Designing a minibinder for a bS18 alanine N-acetyltransferase

The binder covers a stretch of beta strands and neighbouring loops on the [ribosomal protein bS18]-alanine N-acetyltransferase from Porticoccaceae, a surface that mixes hydrophobic patches with acidic side chains. Nothing here is measured in a laboratory: structures and effects on binding alike are computed predictions.

Target sequence: MTDTDLVTVTEIEQQVTPHPWNQKQFQQSLESSHHCWTLESDGEVIGYYLYSLVVGEAEILNIAVAPNHQGKGFGKQLLEHCLQQASQSAQMIFLEVRASNFPAIQLYLHSDFNQIGERRDYYRTAHGSEDALVMAKELGNAAEDYGWNQ

Starting binder, 91 residues: ERLRFRQRDINSELSEARQKKLKEFAESIKAEFANIESMSDDEVDDLEDRFKDYMEEHKGDDDNRDILRPLLRIFRFLIPLRRYLRRKRQQ

Predicted complex (target, then binder):
């Protein structure tokens, strides 16, 4: 993702969630040390993800597929690429997801994320609030840490 | 279709001295979590209070958005992770 993608990713974001990031939030991520990736087909942005990496820990900040490209496995491809990138430097990866976002939760469970907690009334909705699930996946070399690295 | 993943170069646009200072503080906090399963609830509360105090002292600093905010979020994940790991060991 670069500055030239900001308008496009903001337009996708508005179409895929009732709680979109604005362009300033994407721009702030690009001005930071965040890892900001687009998935492109013939120069068209079809999806994106952003994660933070600090002291060997990662957080998925945002992940999305353009509406006209949904239902084709690109969400899984975005997530798998994200996990591969984060695993180079992070031992754990975390995310927060709306409790009602069943497709995303299922994708994360199939990618070996575990629910580690819940944040009550974390997200605002049109009808009040909604809980967040806190999910985590071990990326690190847990098997490599079991005594030969010590 | 031909698919490409693309990212900008993550470069030295951030101040090296600023990044180093915040990274050293973050590593100090993470080192105290090295034995997360053995920490008491009081020890976890003390670490959270120290991090809140650090954030308050630096809330007008430009470094907060680039390093401190991700650190605060990672710290807020380590508490539920610690409780989850304790539950798994008791099963």
């Amino acid at each position: 993702m670069t500055d030239t993608d900001l308008v496009t990713v903001t337009e996708i974001e508005q179409q895929v969630t009732p709680h979109p990031w604005n362009q300033k939030q994407f721009q702030q991520s690009l001005e930071s040390s965040h890892h900001c990736w687009t998935l492109e087909s013939d120069g068209e942005v079809i999806g994106y993800y952003l994660y933070s990496l600090v002291v060997g820990e990662a957080e998925i900040l945002n992940i999305a597929v353009a509406p006209n490209h949904q239902g084709k496995g690109f969400g899984k491809q975005l997530l798998e690429h994200c996990l591969q990138q984060a695993s180079q430097s992070a031992q754990m990866i975390f995310l927060e997801v709306r409790a009602s976002n069943f497709p995303a939760i299922q994708l994360y469970l199939h990618s070996d994320f575990n629910q580690i907690g819940e944040r009550r009334d974390y997200y605002r909705t049109a009808h009040g609030s909604e809980d967040a699930l806190v999910m985590a996946k071990e990326l690190g070399n847990a098997a490599e840490d079991y005594g030969w690295n010590q | 279709e031909r698919l490409r993943f693309r990212q900008r170069d993550i470069n030295s646009e951030l101040s090296e001295a600023r990044q180093k200072k915040l990274k050293e503080f973050a590593e100090s906090i993470k080192a105290e979590f090295a034995n997360i399963e053995s920490m008491s609830d009081d020890e976890v509360d003390d670490l959270e209070d120290r991090f809140k105090d650090y954030m308050e002292e630096h809330k007008g600093d430009d470094d907060n958005r680039d390093i401190l905010r991700p650190l605060l979020r990672i710290f807020r994940f380590l508490i539920p992770l610690r409780r989850y790991l304790r539950r798994k060991r008791q099963q």

At the start, a short binder strand pairs with the target strand carrying Thr38 and Glu40, while the binder's third helix lies across target Glu59, Phe94 and Ile116. Each step edits the running best and is compared with it.

What happens with Arg8Glu and Leu71Met? Predicted affinity falls, and both edits are dropped. Binder Arg8, in the loop after the strand, hydrogen bonds to the backbone of target Leu30, Ser32 and His34. Glutamate loses these bonds and brings its negative charge near target Asp3. That seems the likelier cause, since position 71 in the third helix has little contact to lose, but the edits are not separated.

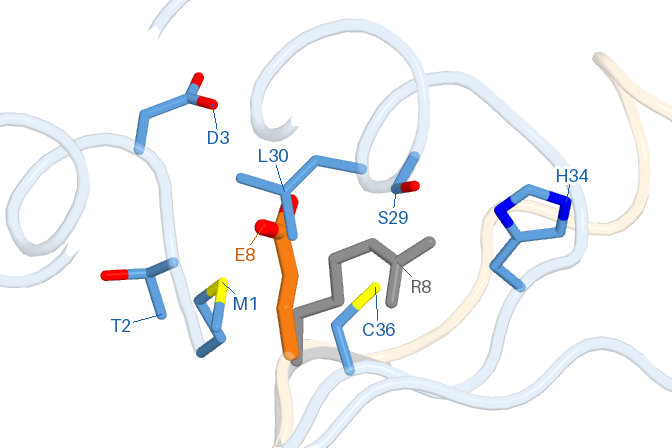
Arg8Glu near target Asp3, Leu30 and His34, with the old side chain gray, the new one orange and target residues blue. The close-ups each come from a single predicted structure, whose polar contacts are dashed; the text goes by what most predictions agree on, which may be fewer bonds.

How do Glu1Gln and Ile74Val fare? Predicted affinity holds about level, so the starting design stays. At the binder's tip, glutamine gains a hydrogen bond to target Ser41. In the third helix, the smaller valine rests against target Val54, whereas isoleucine lies against target Glu57.

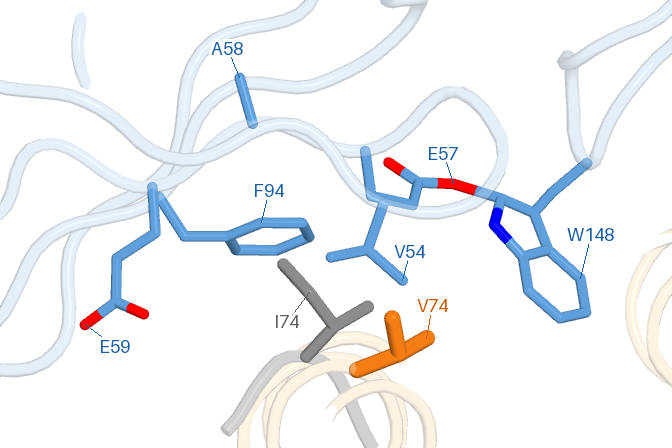
Ile74Val with target Val54, Glu57 and Phe94.

What about Arg8His with Ile74Asn? Predicted affinity decreases sharply, and neither edit is kept. The variant cannot be placed reliably on the target, so there are no new contacts to interpret. Histidine lacks arginine's reach toward the target backbone, and asparagine makes a hydrophobic position polar; either could contribute.

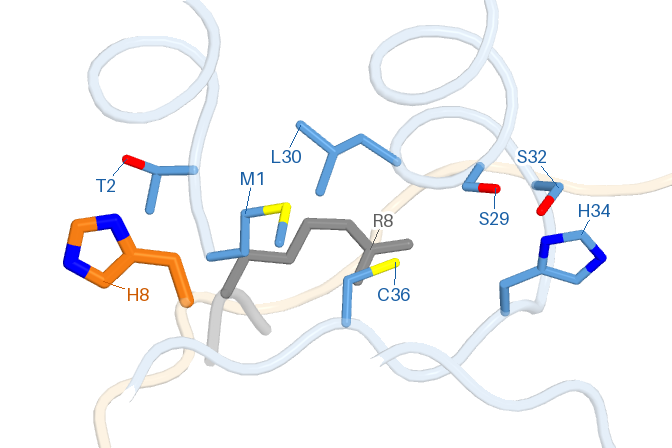
Arg8His with target Leu30, Ser32 and His34.

What do Glu1Leu and Ala26Trp bring? Predicted affinity rises, giving a new running best. Binder Leu1 settles against target Ser41. In the first helix, Ala26 only grazes target Val55, while tryptophan packs against it. A large ring plausibly covers this hydrophobic loop residue better, though this step alone cannot divide the credit.

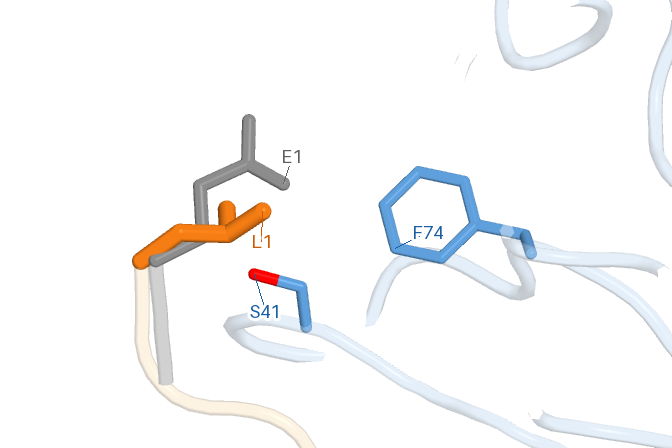
Glu1Leu with target Ser41 and Phe74.

How does the design respond to Pro70Asp? The edit is expected to enhance affinity and is carried forward. Proline, in the third helix, touches target Val54. Aspartate preserves that contact, adds one with target Ser52 and hydrogen bonds to target His34. The gain may come from giving these polar neighbours a partner, and removing proline may also suit the helix.

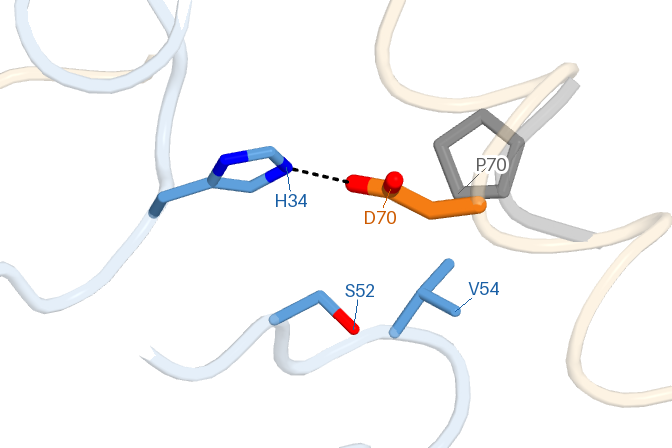
Pro70Asp with target His34, Ser52 and Val54.

What follows from Arg6Val? Predicted affinity is essentially unchanged, and the running best keeps arginine. Valine gives up salt bridges to target Asp5 and Glu40 but retains backbone hydrogen bonds with target Met1 and Thr38. Backbone pairing appears to matter more than charge at this strand position.

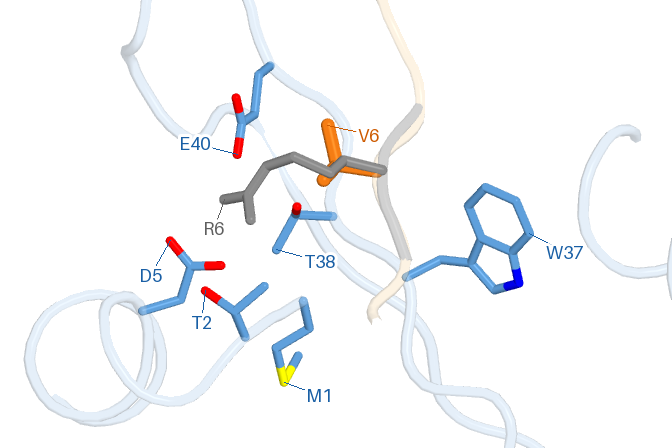
Arg6Val with target Asp5, Thr38 and Glu40.

And Leu81Tyr? Predicted affinity stays much the same, so leucine remains. Both side chains reach from the third helix to target Met92, Phe94 and Ile116. Tyrosine adds a hydrogen bond to target Glu138 but loses touch with target Trp148, perhaps an even trade.

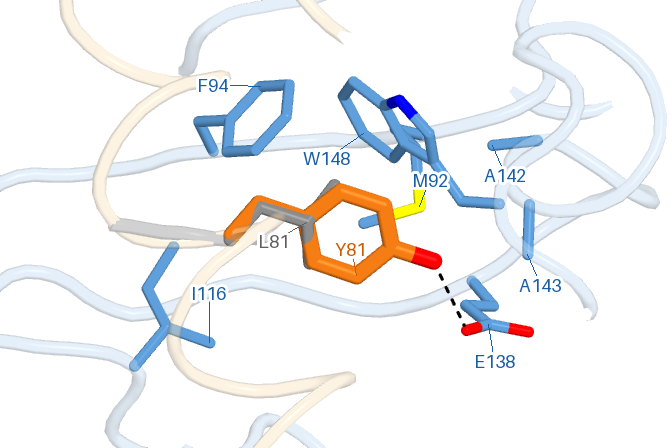
Leu81Tyr with target Met92, Phe94, Ile116 and Glu138.

Where do Trp26Met and Ile74Lys lead? Predicted affinity falls steeply, and the pair is discarded. In the running best, Trp26 covers target Val55 and Ile74 contacts target Glu57 and Phe94. The variant has no dependable modelled position, so any explanation is tentative: losing the ring may cost packing, and lysine may be poorly tolerated beside target Phe94 despite the nearby acid.

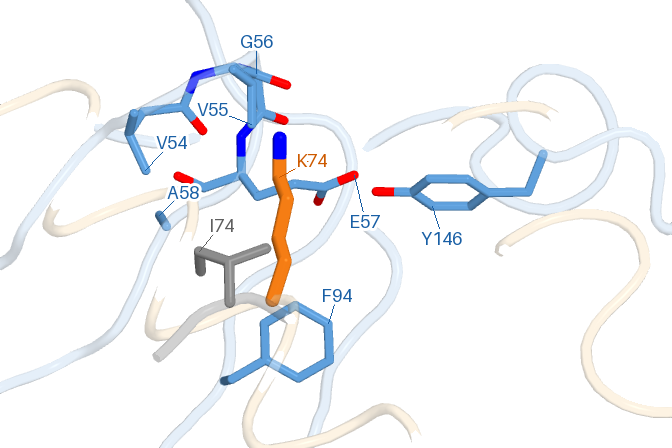
Ile74Lys, with the variant laid onto the earlier design's pose, near target Val54, Glu57 and Phe94.

What is the effect of Leu3Phe and Arg4Lys? These strand edits leave predicted affinity about where it is and are not adopted. Phenylalanine still meets target Phe74, exchanging target Leu39 for Ser41 and Ile46. Binder position 4 keeps its backbone pairing with target Glu40, which needs no particular side chain.

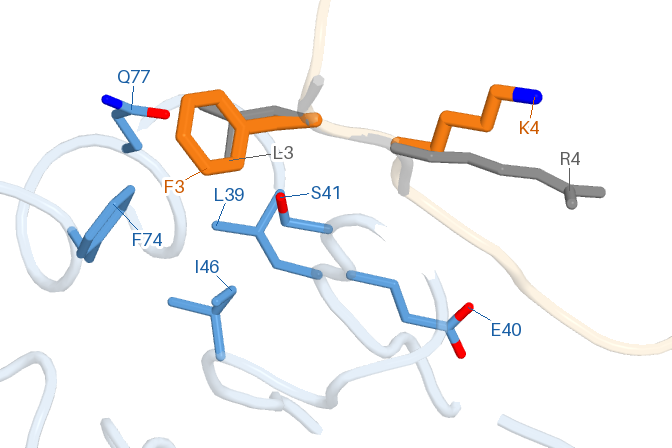
Leu3Phe and Arg4Lys with target Leu39, Glu40, Ile46 and Phe74.

How about Asp66Asn and Phe77Tyr, both in the third helix? No clear change in affinity is predicted, and the running best stands. Binder position 66 touches target Ser32 either way. Tyrosine retains the ring's contacts, including target Phe94, Leu95 and Val134, and adds hydrogen bonds to target Glu59 and the Glu96 backbone. These may only repay the cost of taking its hydroxyl out of water.

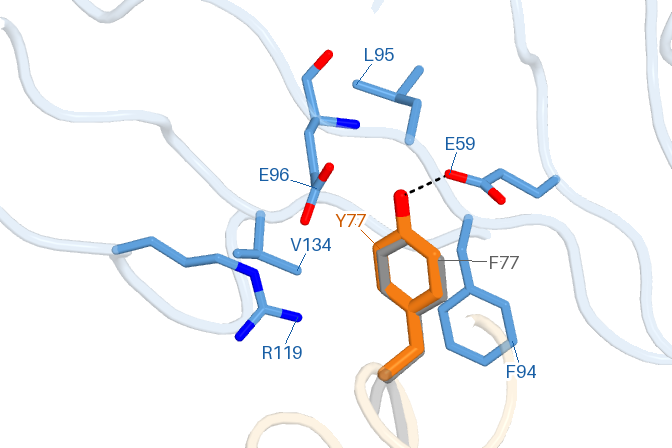
Phe77Tyr with target Glu59, Phe94, Glu96 and Val134.

What comes of Leu3Thr and Arg89Asn? Predicted affinity is roughly steady, and neither is retained. Threonine keeps contact with target Leu39 but not Phe74, suggesting that position 3 is tolerant. Binder Arg89, late in the third helix, merely brushes target Trp148 and Gln150, and asparagine makes no lasting contact.

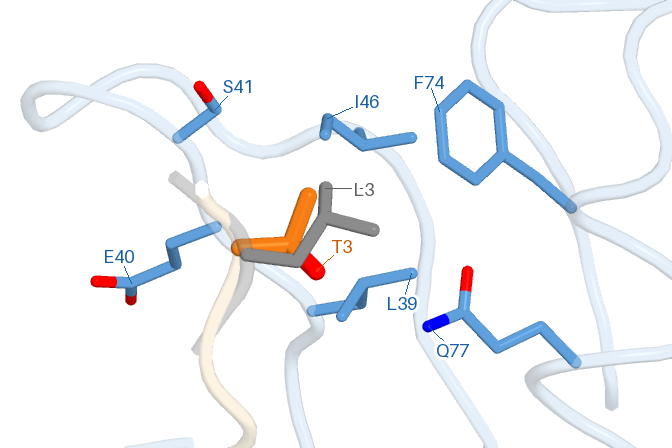
Leu3Thr with target Leu39 and Phe74.

What do Ser15Tyr and Ile67Leu do? Predicted affinity increases, and both join the running best. In the first helix, serine has no stable partner, whereas tyrosine lies against target Ser32 and Ser33 and hydrogen bonds to the Ser32 backbone. Binder Gln19 and Lys23 also gain contacts with target Val55. Position 67 in the third helix only skims the target before and after, so tyrosine's reach is the likelier explanation, though it is not tested alone.

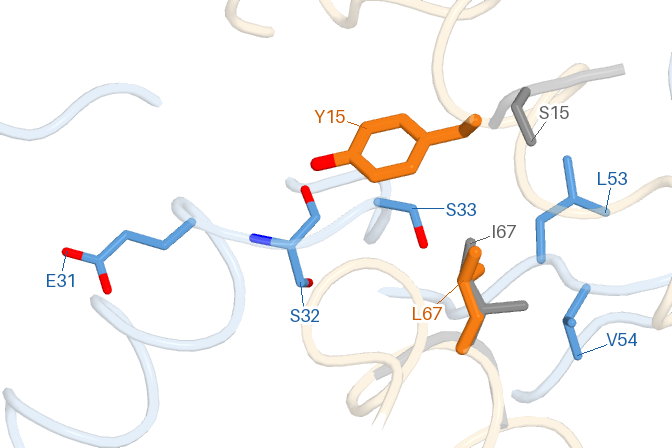
Ser15Tyr and Ile67Leu, with the old binder laid onto the new pose, near target Ser32, Ser33 and Val54.

What happens with Trp26Ala alone? This reversal is expected to reduce affinity, so tryptophan stays. Alanine touches target Trp148 instead of Val55, and binder Gln7 and Ile10 lose their packing against target His35. The single edit supports a real contribution from the large ring, probably through covering target Val55.

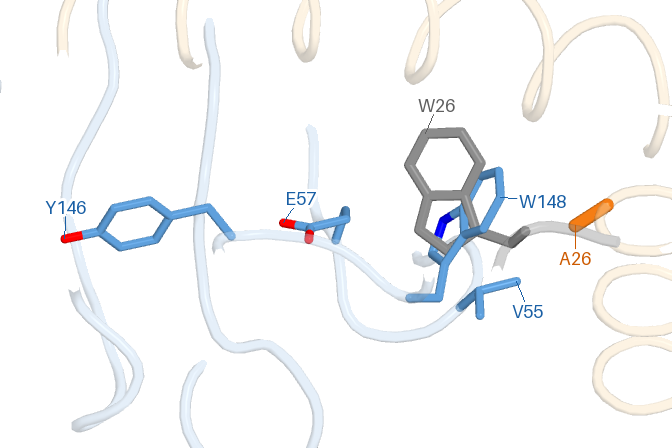
Trp26Ala with target Val55 and Trp148.

And when Arg18Glu accompanies Trp26Ala? Predicted affinity decreases greatly, and both are set aside. Alanine again trades target Val55 for Trp148. In the first helix, Arg18 has no steady contact; glutamate hydrogen bonds to target Ser33, while binder Tyr15 loses its hold on target Ser32. Since the drop exceeds that for Trp26Ala alone, Arg18Glu seems to add harm in this setting, possibly by displacing Tyr15.

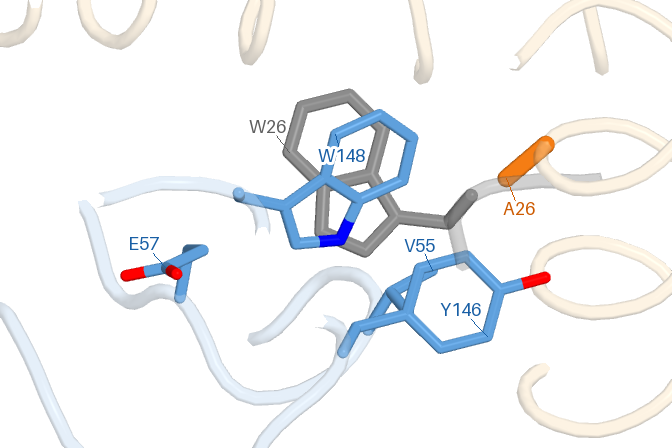
Trp26Ala with target Val55, Glu57, Tyr146 and Trp148.

How do Gln7Trp and Gln19Asp turn out? Predicted affinity falls a long way, and the running best is unchanged. Binder Gln7, just past the strand, hydrogen bonds to target His35, Trp37 and the Cys36 backbone. Binder Gln19, in the first helix, touches target Val54 and bonds to the Val55 backbone. Neither replacement holds a steady contact, and the binder shifts. Tryptophan may be too bulky, while aspartate is shorter and lacks glutamine's hydrogen bond donor; their shares are unknown.

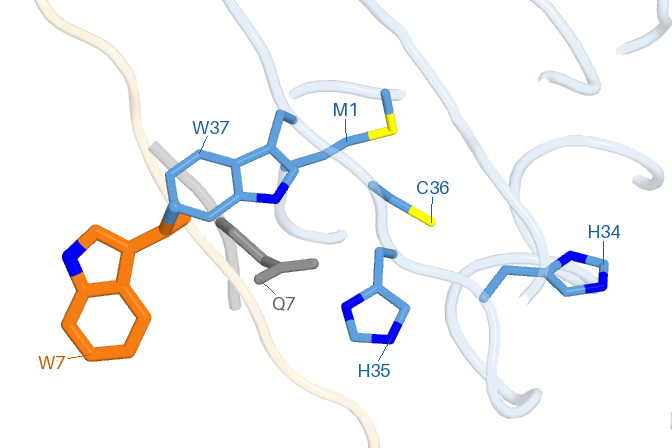
Gln7Trp with target His35, Cys36 and Trp37.

What results from Arg4Ile and Gln7Tyr? Predicted affinity decreases, and neither edit is taken up. Isoleucine preserves the backbone pairing with target Glu40, although binder Arg2 loses its pairing with target Asp42. Tyrosine still touches target His35 and Trp37 and bonds to His35, but lacks glutamine's bonds to target Trp37 and Cys36. A slim amide seems to suit this site better than a ring, though neither edit at position 7 is tested alone.

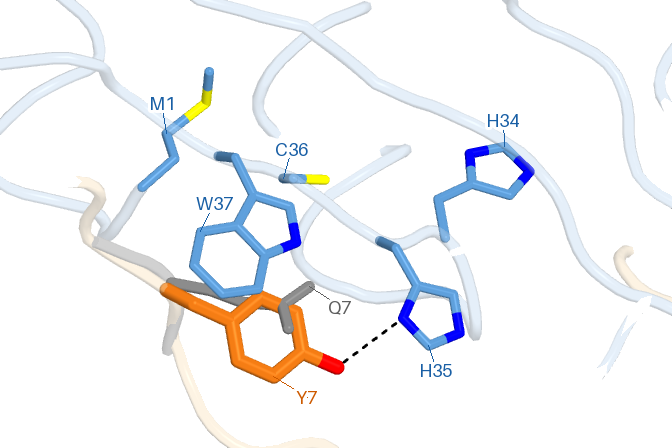
Gln7Tyr with target His35, Cys36 and Trp37.

The best design overall comes from the Ser15Tyr and Ile67Leu step and also carries Glu1Leu, Ala26Trp and Pro70Asp. Its predicted affinity is far above that of the start, and its interface is modelled with confidence.

Final sequence: LRLRFRQRDINSELYEARQKKLKEFWESIKAEFANIESMSDDEVDDLEDRFKDYMEEHKGDDDNRDLLRDLLRIFRFLIPLRRYLRRKRQQ

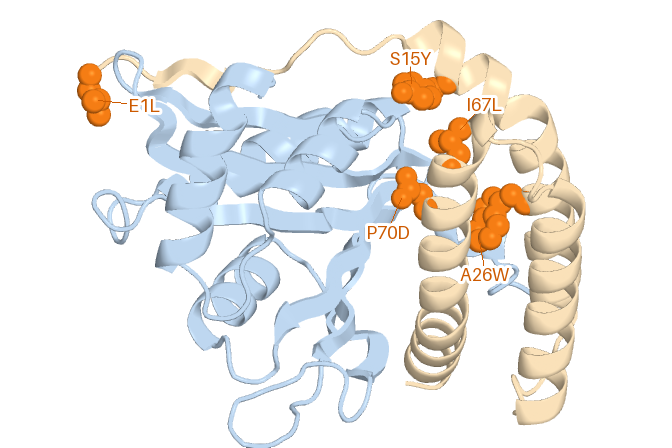
The whole final complex, with the target pale blue, the binder pale orange and side chains that differ from the start as orange spheres.

What does this target want from a binder? The predictions favor a strand paired along target Thr38 to Asp42, with binder Phe5, never varied, against target Trp37 and Tyr49. Just beyond it, they favor Gln7 and Arg8, whose polar ends reach the target backbone. In the first helix, they favor a large ring at position 26 over target Val55 and, less certainly, tyrosine at 15 and glutamine at 19. In the third helix, they favor aspartate at 70 beside target His34, a branched hydrophobic residue at 74, and phenylalanine or tyrosine at 77 with leucine or tyrosine at 81 around target Phe94. Binder Arg73, also never varied, pairs with target Glu59 and Glu96.

Binder positions 3 and 6 tolerate the replacements tried, and extra hydrogen bonds at 77 or 81 bring no clear predicted gain. The predictions argue against shrinking Trp26 and, on the evidence of paired edits, against rings at 7, glutamate or histidine at 8, acids at 18 or 19, and polar or charged side chains at 74.